The target is a putative Fis-like DNA-binding protein from Gammaproteobacteria.

Target sequence: MNAKVTPIIAGDTSGSEATRLKQCVREELDNYFATLDGEQPCDLHKLVMCEVEEALIRYLMEYCQENQSRVAAYLGLNRGTLRKRLMDYSISAS

Starting antibody Fv, with heavy (H:) and light (L:) chains each numbered sequentially: VH: EVQLVESGGGLVQPGGSLRLSCAASGFTFNRYRIHWVRQAPGKGLEWVASILAYIDSSYYADSVKGRFTISADTSKNTAYLQMNSLRAEDTAVYYCARAPFDFLRPPKHGLDYWGQGTLVTVSS VL: DIQMTQSPSSLSASVGDRVTITCRASQSISDRLAWYQQKPGKAPKLLIYSASTLQSGVPSRFSGSRSGTDFTLTISSLQPEDFATYYCQQYRSISWTFGQGTKVEIK

Predicted complex (target, then binder):
């Protein structure tokens, strides 16, 4: 493995404006807009936010061993809200 | 195997209400937009409403706005069409159908699977 | 709403004939156009999507083409099972719309 200096224009150098998460969102949106072929986007806020929220909830359900009270507490959501999200995302709960 | 099974059709008087169900199986419900399409006797196809349950995104034809409500229960893989203030011109076979939804991609397909339909008759 | 004007409204043809059905969109819909076949008492069946892509399991005698906002469904050699009503449908806009249909009848 070379110990070469990382190019200053690489996404992980100082001066980068984007965290890894922000870069992933940007990359997905760049691909999306490239595929639209002049069509107008719709539902974009909901699409992106729901994608991130599902990933977050699935992770915490695994991490908390499906303890919904703990997942709700970690997310800062009430149990009812979490339960609705679990159903909306088709996330199985024991 | 993909299935879409409509139910809830029947005879109803003008001004009445009816709720249709579309029970889905054999596919990932959140990866499809569910549509209702109707066909009056001897007439063509008319799009009515659609829902993408994943983001709770619903759309309606102008002819039914304010009278019909589409909804979904993802725990039951079922879409619903609540029909209020029914009129004689709402008489039709109501089909449930699906279109694939790809995240951050424009729609690529039409309605690739259809149920067998349920008849709604609005008559005094 | 995008209106889809389909023509003819009906036609009579014999087995083996080449049949052409057209559909015009009231505005650009790109290639976001599907064709459906419906037999009496049955649900519609998807034949073609993206203007020219054949759905899996559909015979190769069916084809679709686009020229601007004009779309064409062609059956190269009509078979007995092809006597049906055909609908075009746009899915570019959120309010999806169908053409009025074309009934293909046996001569």
């Amino acid at each position: 493995m070379n110990a070469k200096v990382t190019p200053i224009i690489a996404g992980d150098t100082s001066g980068s404006e984007a965290t890894r998460l922000k870069q992933c969102v940007r990359e997905e949106l760049d691909n999306y807009f490239a595929t639209l072929d002049g069509e107008q986007p719709c539902d974009l806020h909901k699409l992106v936010m729901c994608e991130v929220e599902e990933a977050l909830i699935r992770y915490l359900m695994e991490y908390c061993q499906e303890n919904q009270s703990r997942v709700a507490a970690y997310l800062g959501l009430n149990r009812g809200t979490l339960r609705k999200r679990l159903m909306d995302y088709s996330i199985s709960a024991s | 195997e993909v299935q879409l099974v409509e139910s809830g059709g029947g005879l109803v008087q003008p001004g009445g209400s009816l709720r249709l169900s579309c029970a889905a199986s054999g596919f990932t419900f959140n990866r499809y937009r569910i549509h209702w399409v109707r066909q009056a006797p001897g007439k063509g196809l008319e799009w009515v409403a659609s829902i993408l349950a994943y983001i709770d995104s619903s759309y309606y034809a102008d002819s039914v706005k304010g009278r019909f409500t589409i909804s979904a229960d993802t725990s039951k893989n079922t879409a619903y069409l609540q029909m209020n203030s029914l009129r004689a011109e709402d008489t039709a076979v109501y089909y449930c159908a699906r279109a694939p939804f790809d995240f951050l991609r424009p729609p690529k397909h039409g309605l690739d699977y259809w149920g067998q339909g349920t008849l709604v008759t609005v008559s005094s | 709403d995008i209106q889809m004007t389909q023509s003819p409204s009906s036609l009579s043809a014999s087995v083996g004939d080449r049949v052409t059905i057209t559909c015009r969109a009231s505005q650009s819909i790109s290639d976001r156009l599907a064709w459906y076949q419906q037999k009496p008492g049955k649900a519609p069946k998807l034949l073609i999507y993206s203007a020219s892509t054949l759905q899996s399991g559909v015979p190769s005698r069916f084809s679709g083409s686009r020229s601007g906002t004009d779309f064409t469904l062609t059956i190269s050699s009509l078979q007995p099972e092809d006597f049906a009503t055909y609908y075009c449908q746009q899915y570019r806009s959120i309010s999806w719309t169908f053409g009025q249909g074309t009934k293909v009848e046996i001569k």

All structures and binding effects here are computed, and only experiments could confirm them.

What does H:p.Tyr54Asn + H:p.Phe101Leu + H:p.Leu104Phe do to the starting design? The mutant is predicted to bind worse, so the start remains the template, the best design so far. In the template, H:Tyr54 of CDR-H2 lies against target Cys50 and Tyr89 and hydrogen-bonds to target Glu51 and Glu54. In CDR-H3, H:Phe101 touches target Leu47 and H:Leu104 touches target Tyr32. The mutant cannot be placed reliably, and no one mutation can be blamed.

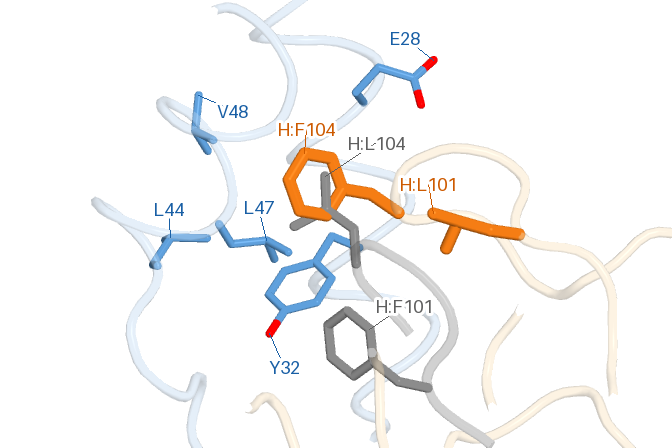
H:p.Leu104Phe + H:p.Phe101Leu near target Tyr32 and Leu47, with old side chains gray, new ones orange and target residues blue. Dashes in these pictures mark polar contacts in a single prediction; the text follows the consensus of the predictions, so the two can differ.

How does L:p.Arg92Asn fare in CDR-L3? It is predicted to be harmless but no help, and the template stays. Arginine forms a salt bridge with target Glu39, whereas asparagine only grazes target Asp37 and Glu39. The bridge seems dispensable, perhaps because L:Arg32 also pairs with that glutamate.

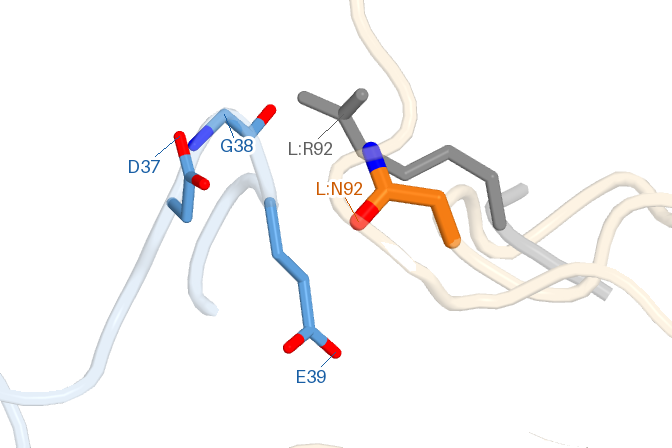
L:p.Arg92Asn beside target Asp37, Gly38 and Glu39.

What follows from swapping isomers with H:p.Leu104Ile? This mutant ranks lower and is dropped. Leucine rests against target Tyr32, while the isoleucine version has no dependable pose. Isoleucine is the same size but branches closer to the backbone, so shape may matter here as well as hydrophobicity.

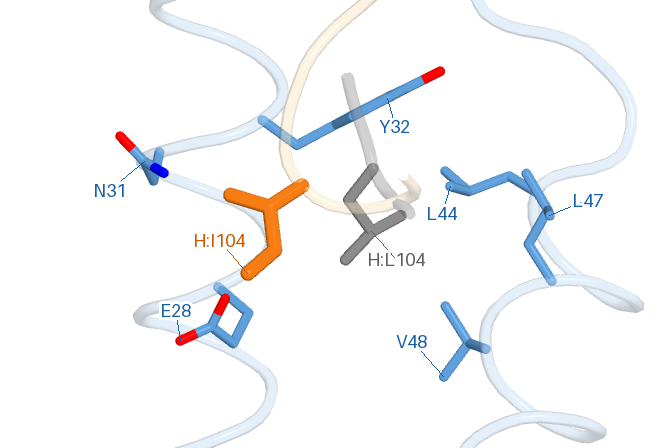
H:p.Leu104Ile near target Glu28, Asn31 and Tyr32.

How does a positive charge from H:p.Tyr54Arg affect the design? It is predicted to bind better and becomes the template. Arginine keeps the hydrogen bond to the target Cys50 backbone and the packing against target Cys50 and Tyr89. Where tyrosine offers hydrogen bonds to target Glu51 and Glu54, arginine makes salt bridges, probably a better match for this acidic stretch of helix.

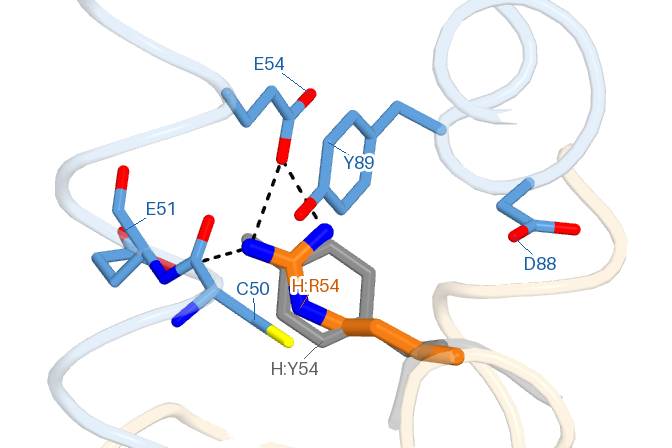
H:p.Tyr54Arg among target Cys50, Glu51, Glu54 and Tyr89.

What comes of H:p.Ser57Lys + H:p.Lys108Arg? The pair scores above the template and is carried forward. In CDR-H2, serine's hydrogen bond to target Asp43 gives way to a lysine salt bridge with added packing. Neither residue at H:108 in CDR-H3 holds a steady contact at this stage. Elsewhere, H:Arg31 gains a bridge to target Glu51, while losses include the hydrogen bond from H:Tyr59 to target Asp43. Charge pairing is a plausible cause, although neither mutation is tested alone.

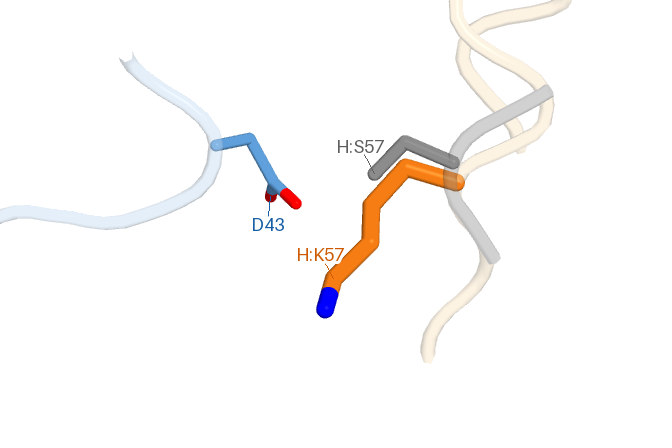
H:p.Ser57Lys beside target Asp43.

Does H:p.Arg31Asn in CDR-H1 make a difference? It is predicted to be harmful, so arginine stays. The salt bridges to target Glu51 and Glu54 vanish, and asparagine finds no lasting partner. Neighbouring H:Asn30 also lets go of target Tyr89 and Ser90. The acidic patch appears to reward a positive side chain here even with H:Arg54 present.

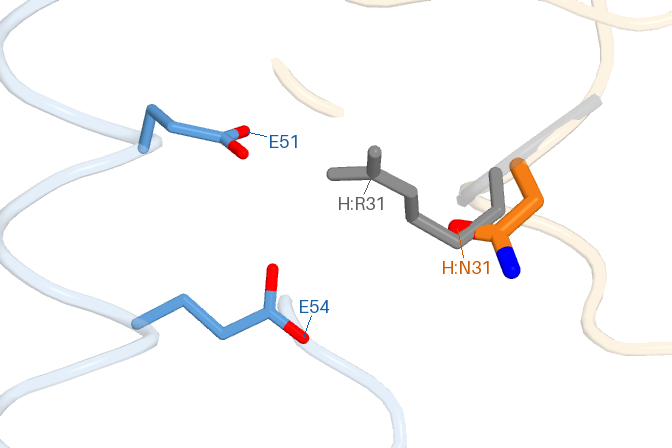
H:p.Arg31Asn near target Glu51 and Glu54.

Where does H:p.Arg54Ser place the design? It ranks far lower, leaving the template unchanged. No trustworthy pose emerges, but serine is short and neutral, so it presumably cannot replace arginine's bridges to target Glu51 and Glu54 or its packing against target Tyr89.

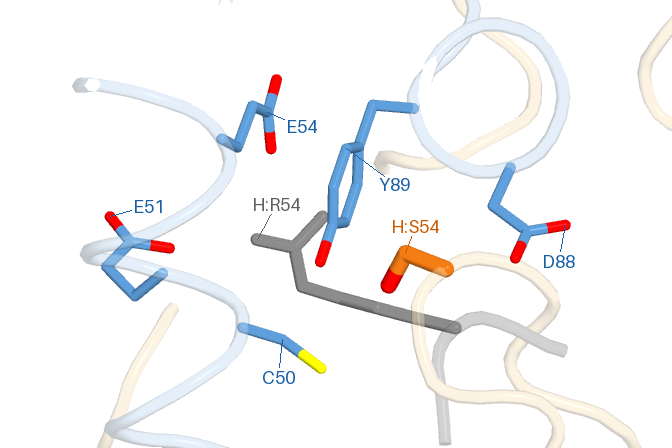
H:p.Arg54Ser with target Cys50, Glu51, Glu54 and Tyr89.

What is the effect of H:p.Asn30Arg + H:p.Phe103Ser? The combination is predicted to be very damaging and is discarded. In the template, H:Asn30 meets target Tyr89 and Ser90, and H:Phe103 of CDR-H3 nestles among target Glu28, Leu47, Val48 and Glu51. Taking an aromatic ring off this partly hydrophobic surface could be costly, but the mutant's pose is uncertain and the new arginine may contribute.

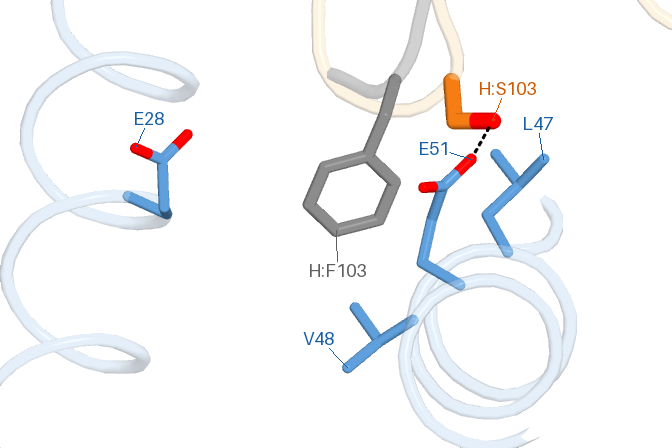
H:p.Phe103Ser among target Glu28, Leu47, Val48 and Glu51.

How does H:p.Ile55Phe + H:p.Leu104Phe + L:p.Arg92Thr compare? It scores far below the template and is set aside. H:Ile55 of CDR-H2 normally lies along target Asp43, Lys46 and Leu47, H:Leu104 meets target Tyr32, and L:Arg92 now bridges to target Asp37 and Glu39. The new rings may be too bulky, though without a credible pose or separate tests that remains a guess.

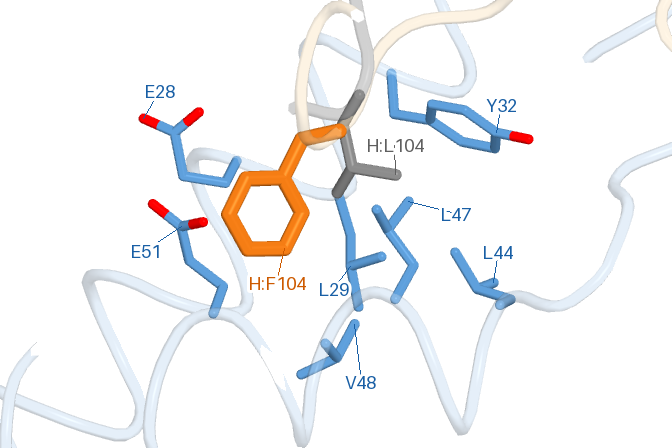
H:p.Leu104Phe near target Glu28, Tyr32 and Leu47.

What happens with H:p.Ala53Ser + H:p.Asp102Pro + L:p.Arg92Phe? Together they are predicted to be advantageous, and all three enter the template. L:Phe92 leans on target Gly38 and Glu39, giving up arginine's salt bridges and backbone hydrogen bonds, which again suggests that charge is optional here. H:53 in CDR-H2 and H:102 in CDR-H3 have no stable contact before or after, but might influence loop shape. H:Tyr59 regains target Asp43 and H:Leu104 reaches target Glu28, while H:Phe103 leaves target Leu47. The credit cannot be divided.

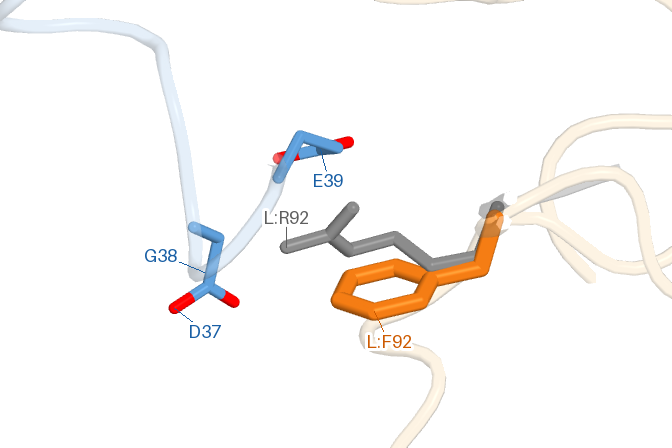
L:p.Arg92Phe by target Asp37, Gly38 and Glu39, with the old binder laid onto the new pose.

And H:p.Leu111Phe, near the end of CDR-H3? The mutant ranks higher and takes over as the template. Neither side chain steadily touches the target, so contacts do not explain the gain. The larger ring might support the loop from within the antibody.

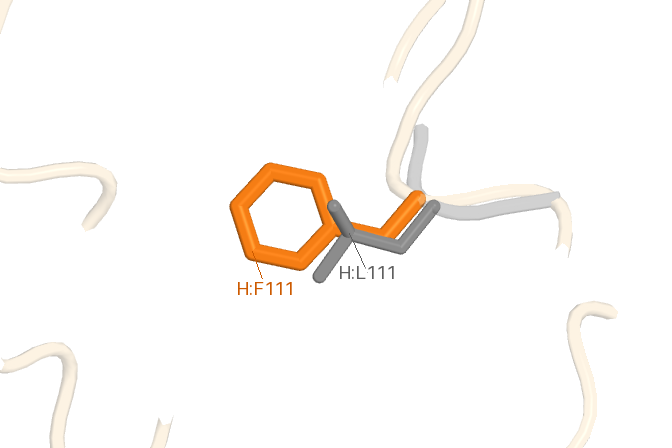
H:p.Leu111Phe, with no target residue close enough to draw.

What does H:p.Asn30Ile + H:p.Ile55Val + L:p.Arg32Lys bring? This mutant is predicted to bind much worse and is not kept. Its placement is unresolved, leaving several possible causes. Isoleucine lacks the polar side chain of H:Asn30, which hydrogen-bonds to target Ser90. Valine offers less surface to target Asp43, Lys46 and Leu47. In CDR-L1, lysine keeps the charge of L:Arg32 but may not reproduce its bridge to target Glu39.

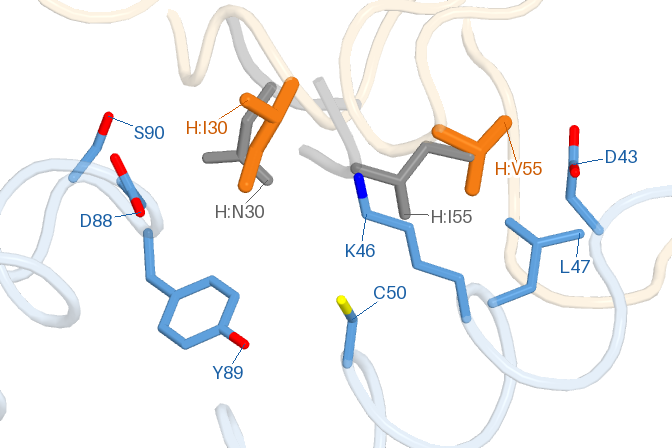
H:p.Ile55Val + H:p.Asn30Ile with target Asp43, Lys46, Leu47 and Ser90.

How does the design respond to H:p.Ser58Thr + H:p.Pro106Met + L:p.Ile94Ser? The set is predicted to be helpful and joins the template. H:Pro106 in CDR-H3 touches target Thr35, whereas methionine has no persistent contact. H:58 in CDR-H2 and L:94 in CDR-L3 have none in either form. Meanwhile, H:Phe103 picks up target Tyr32 and Leu47, and H:Arg105 reaches target Asn31, although H:Leu104 loses target Tyr32 and H:Asn30 loses target Ser90. The benefit may be indirect, through a resettled CDR-H3, and cannot be traced to one mutation.

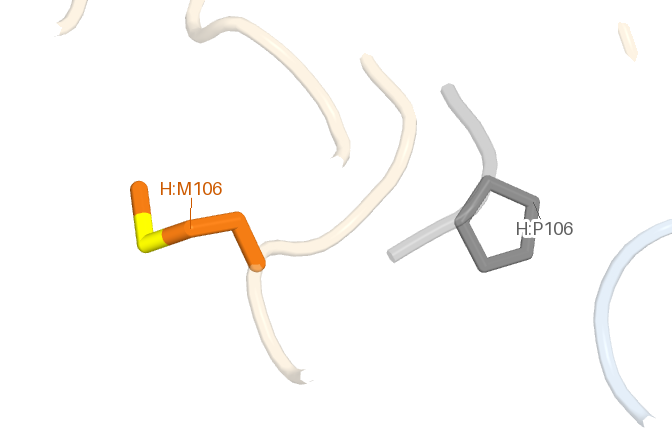
H:p.Pro106Met, with the old binder laid onto the new pose and no target residue close enough to draw.

What results from H:p.Lys57Ile + H:p.Phe101Tyr + H:p.Arg105Glu? The mutant scores far below the template, which stands. Isoleucine cannot keep lysine's bridge to target Asp43, tyrosine adds a hydroxyl to the ring that meets target Leu47, and glutamate reverses the charge that pairs with target Glu28. Lost attraction and new repulsion are reasonable suspects, but there is no reliable pose to check them against.

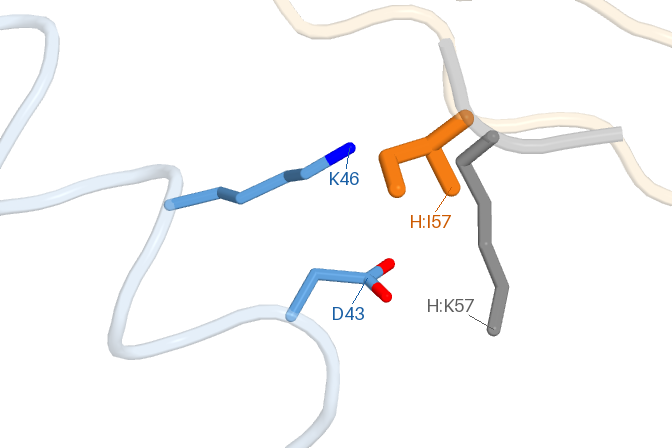
H:p.Lys57Ile beside target Asp43 and Lys46.

Where does H:p.Arg54Tyr + H:p.Leu104Gln + L:p.Phe92Pro land? It ranks far lower and is not adopted. Tyrosine cannot form salt bridges with target Glu51 and Glu54, and it trails arginine in the earlier direct comparison. The other mutations may disturb the packing of H:104 against target Glu28 and of L:92 against target Gly38 and Glu39. The pose is uncertain, as is each mutation's share.

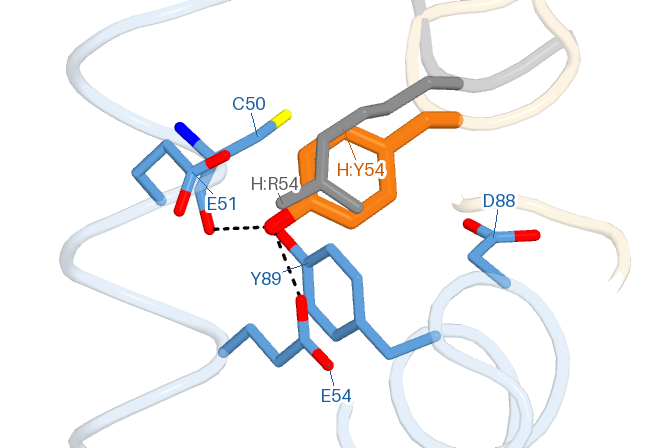
H:p.Arg54Tyr among target Cys50, Glu51, Glu54 and Tyr89.

The best design overall carries H:p.Ala53Ser + H:p.Tyr54Arg + H:p.Ser57Lys + H:p.Ser58Thr + H:p.Asp102Pro + H:p.Pro106Met + H:p.Lys108Arg + H:p.Leu111Phe + L:p.Arg92Phe + L:p.Ile94Ser. It is predicted to bind far better than the start, and its interface is modelled with confidence.

Final sequence: VH: EVQLVESGGGLVQPGGSLRLSCAASGFTFNRYRIHWVRQAPGKGLEWVASILSRIDKTYYADSVKGRFTISADTSKNTAYLQMNSLRAEDTAVYYCARAPFPFLRMPRHGFDYWGQGTLVTVSS VL: DIQMTQSPSSLSASVGDRVTITCRASQSISDRLAWYQQKPGKAPKLLIYSASTLQSGVPSRFSGSRSGTDFTLTISSLQPEDFATYYCQQYFSSSWTFGQGTKVEIK

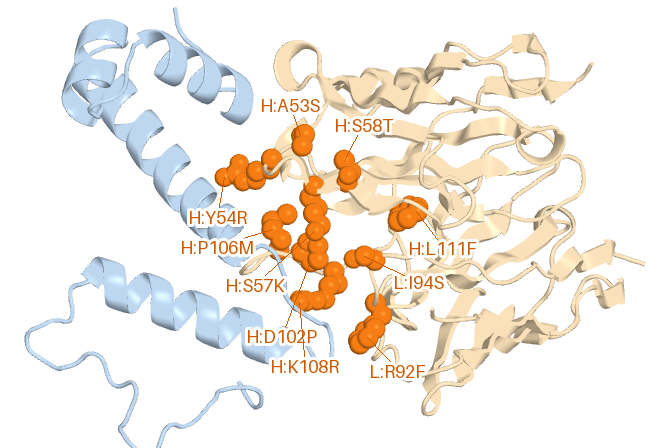
The final complex, with the target pale blue, the binder pale orange and side chains that differ from the start as orange spheres.

The predictions favor long, positive side chains facing this target's acidic residues. The clearest evidence is for H:Arg31 and H:Arg54 at target Glu51 and Glu54. In the final model, H:Lys57 also pairs with target Asp43, H:Arg105 with target Glu28, and both H:Arg108 and L:Arg32 with target Glu39.

Alongside these charges, they favor well-fitted hydrophobic groups: H:Ile55 and H:Phe101 at target Leu47, H:Phe103 across target Tyr32, Leu47 and Val48, and leucine at H:104. L:92 can do without a charge, and phenylalanine is preferred to leucine at H:111 despite having no steady target contact. The predictions argue against short, neutral residues at H:31 or H:54 and against isoleucine at H:104. Less certainly, since the evidence comes from combined mutations, they also discourage resizing H:Ile55, removing the H:Phe103 ring, or giving up the positive charges at H:57 and H:105.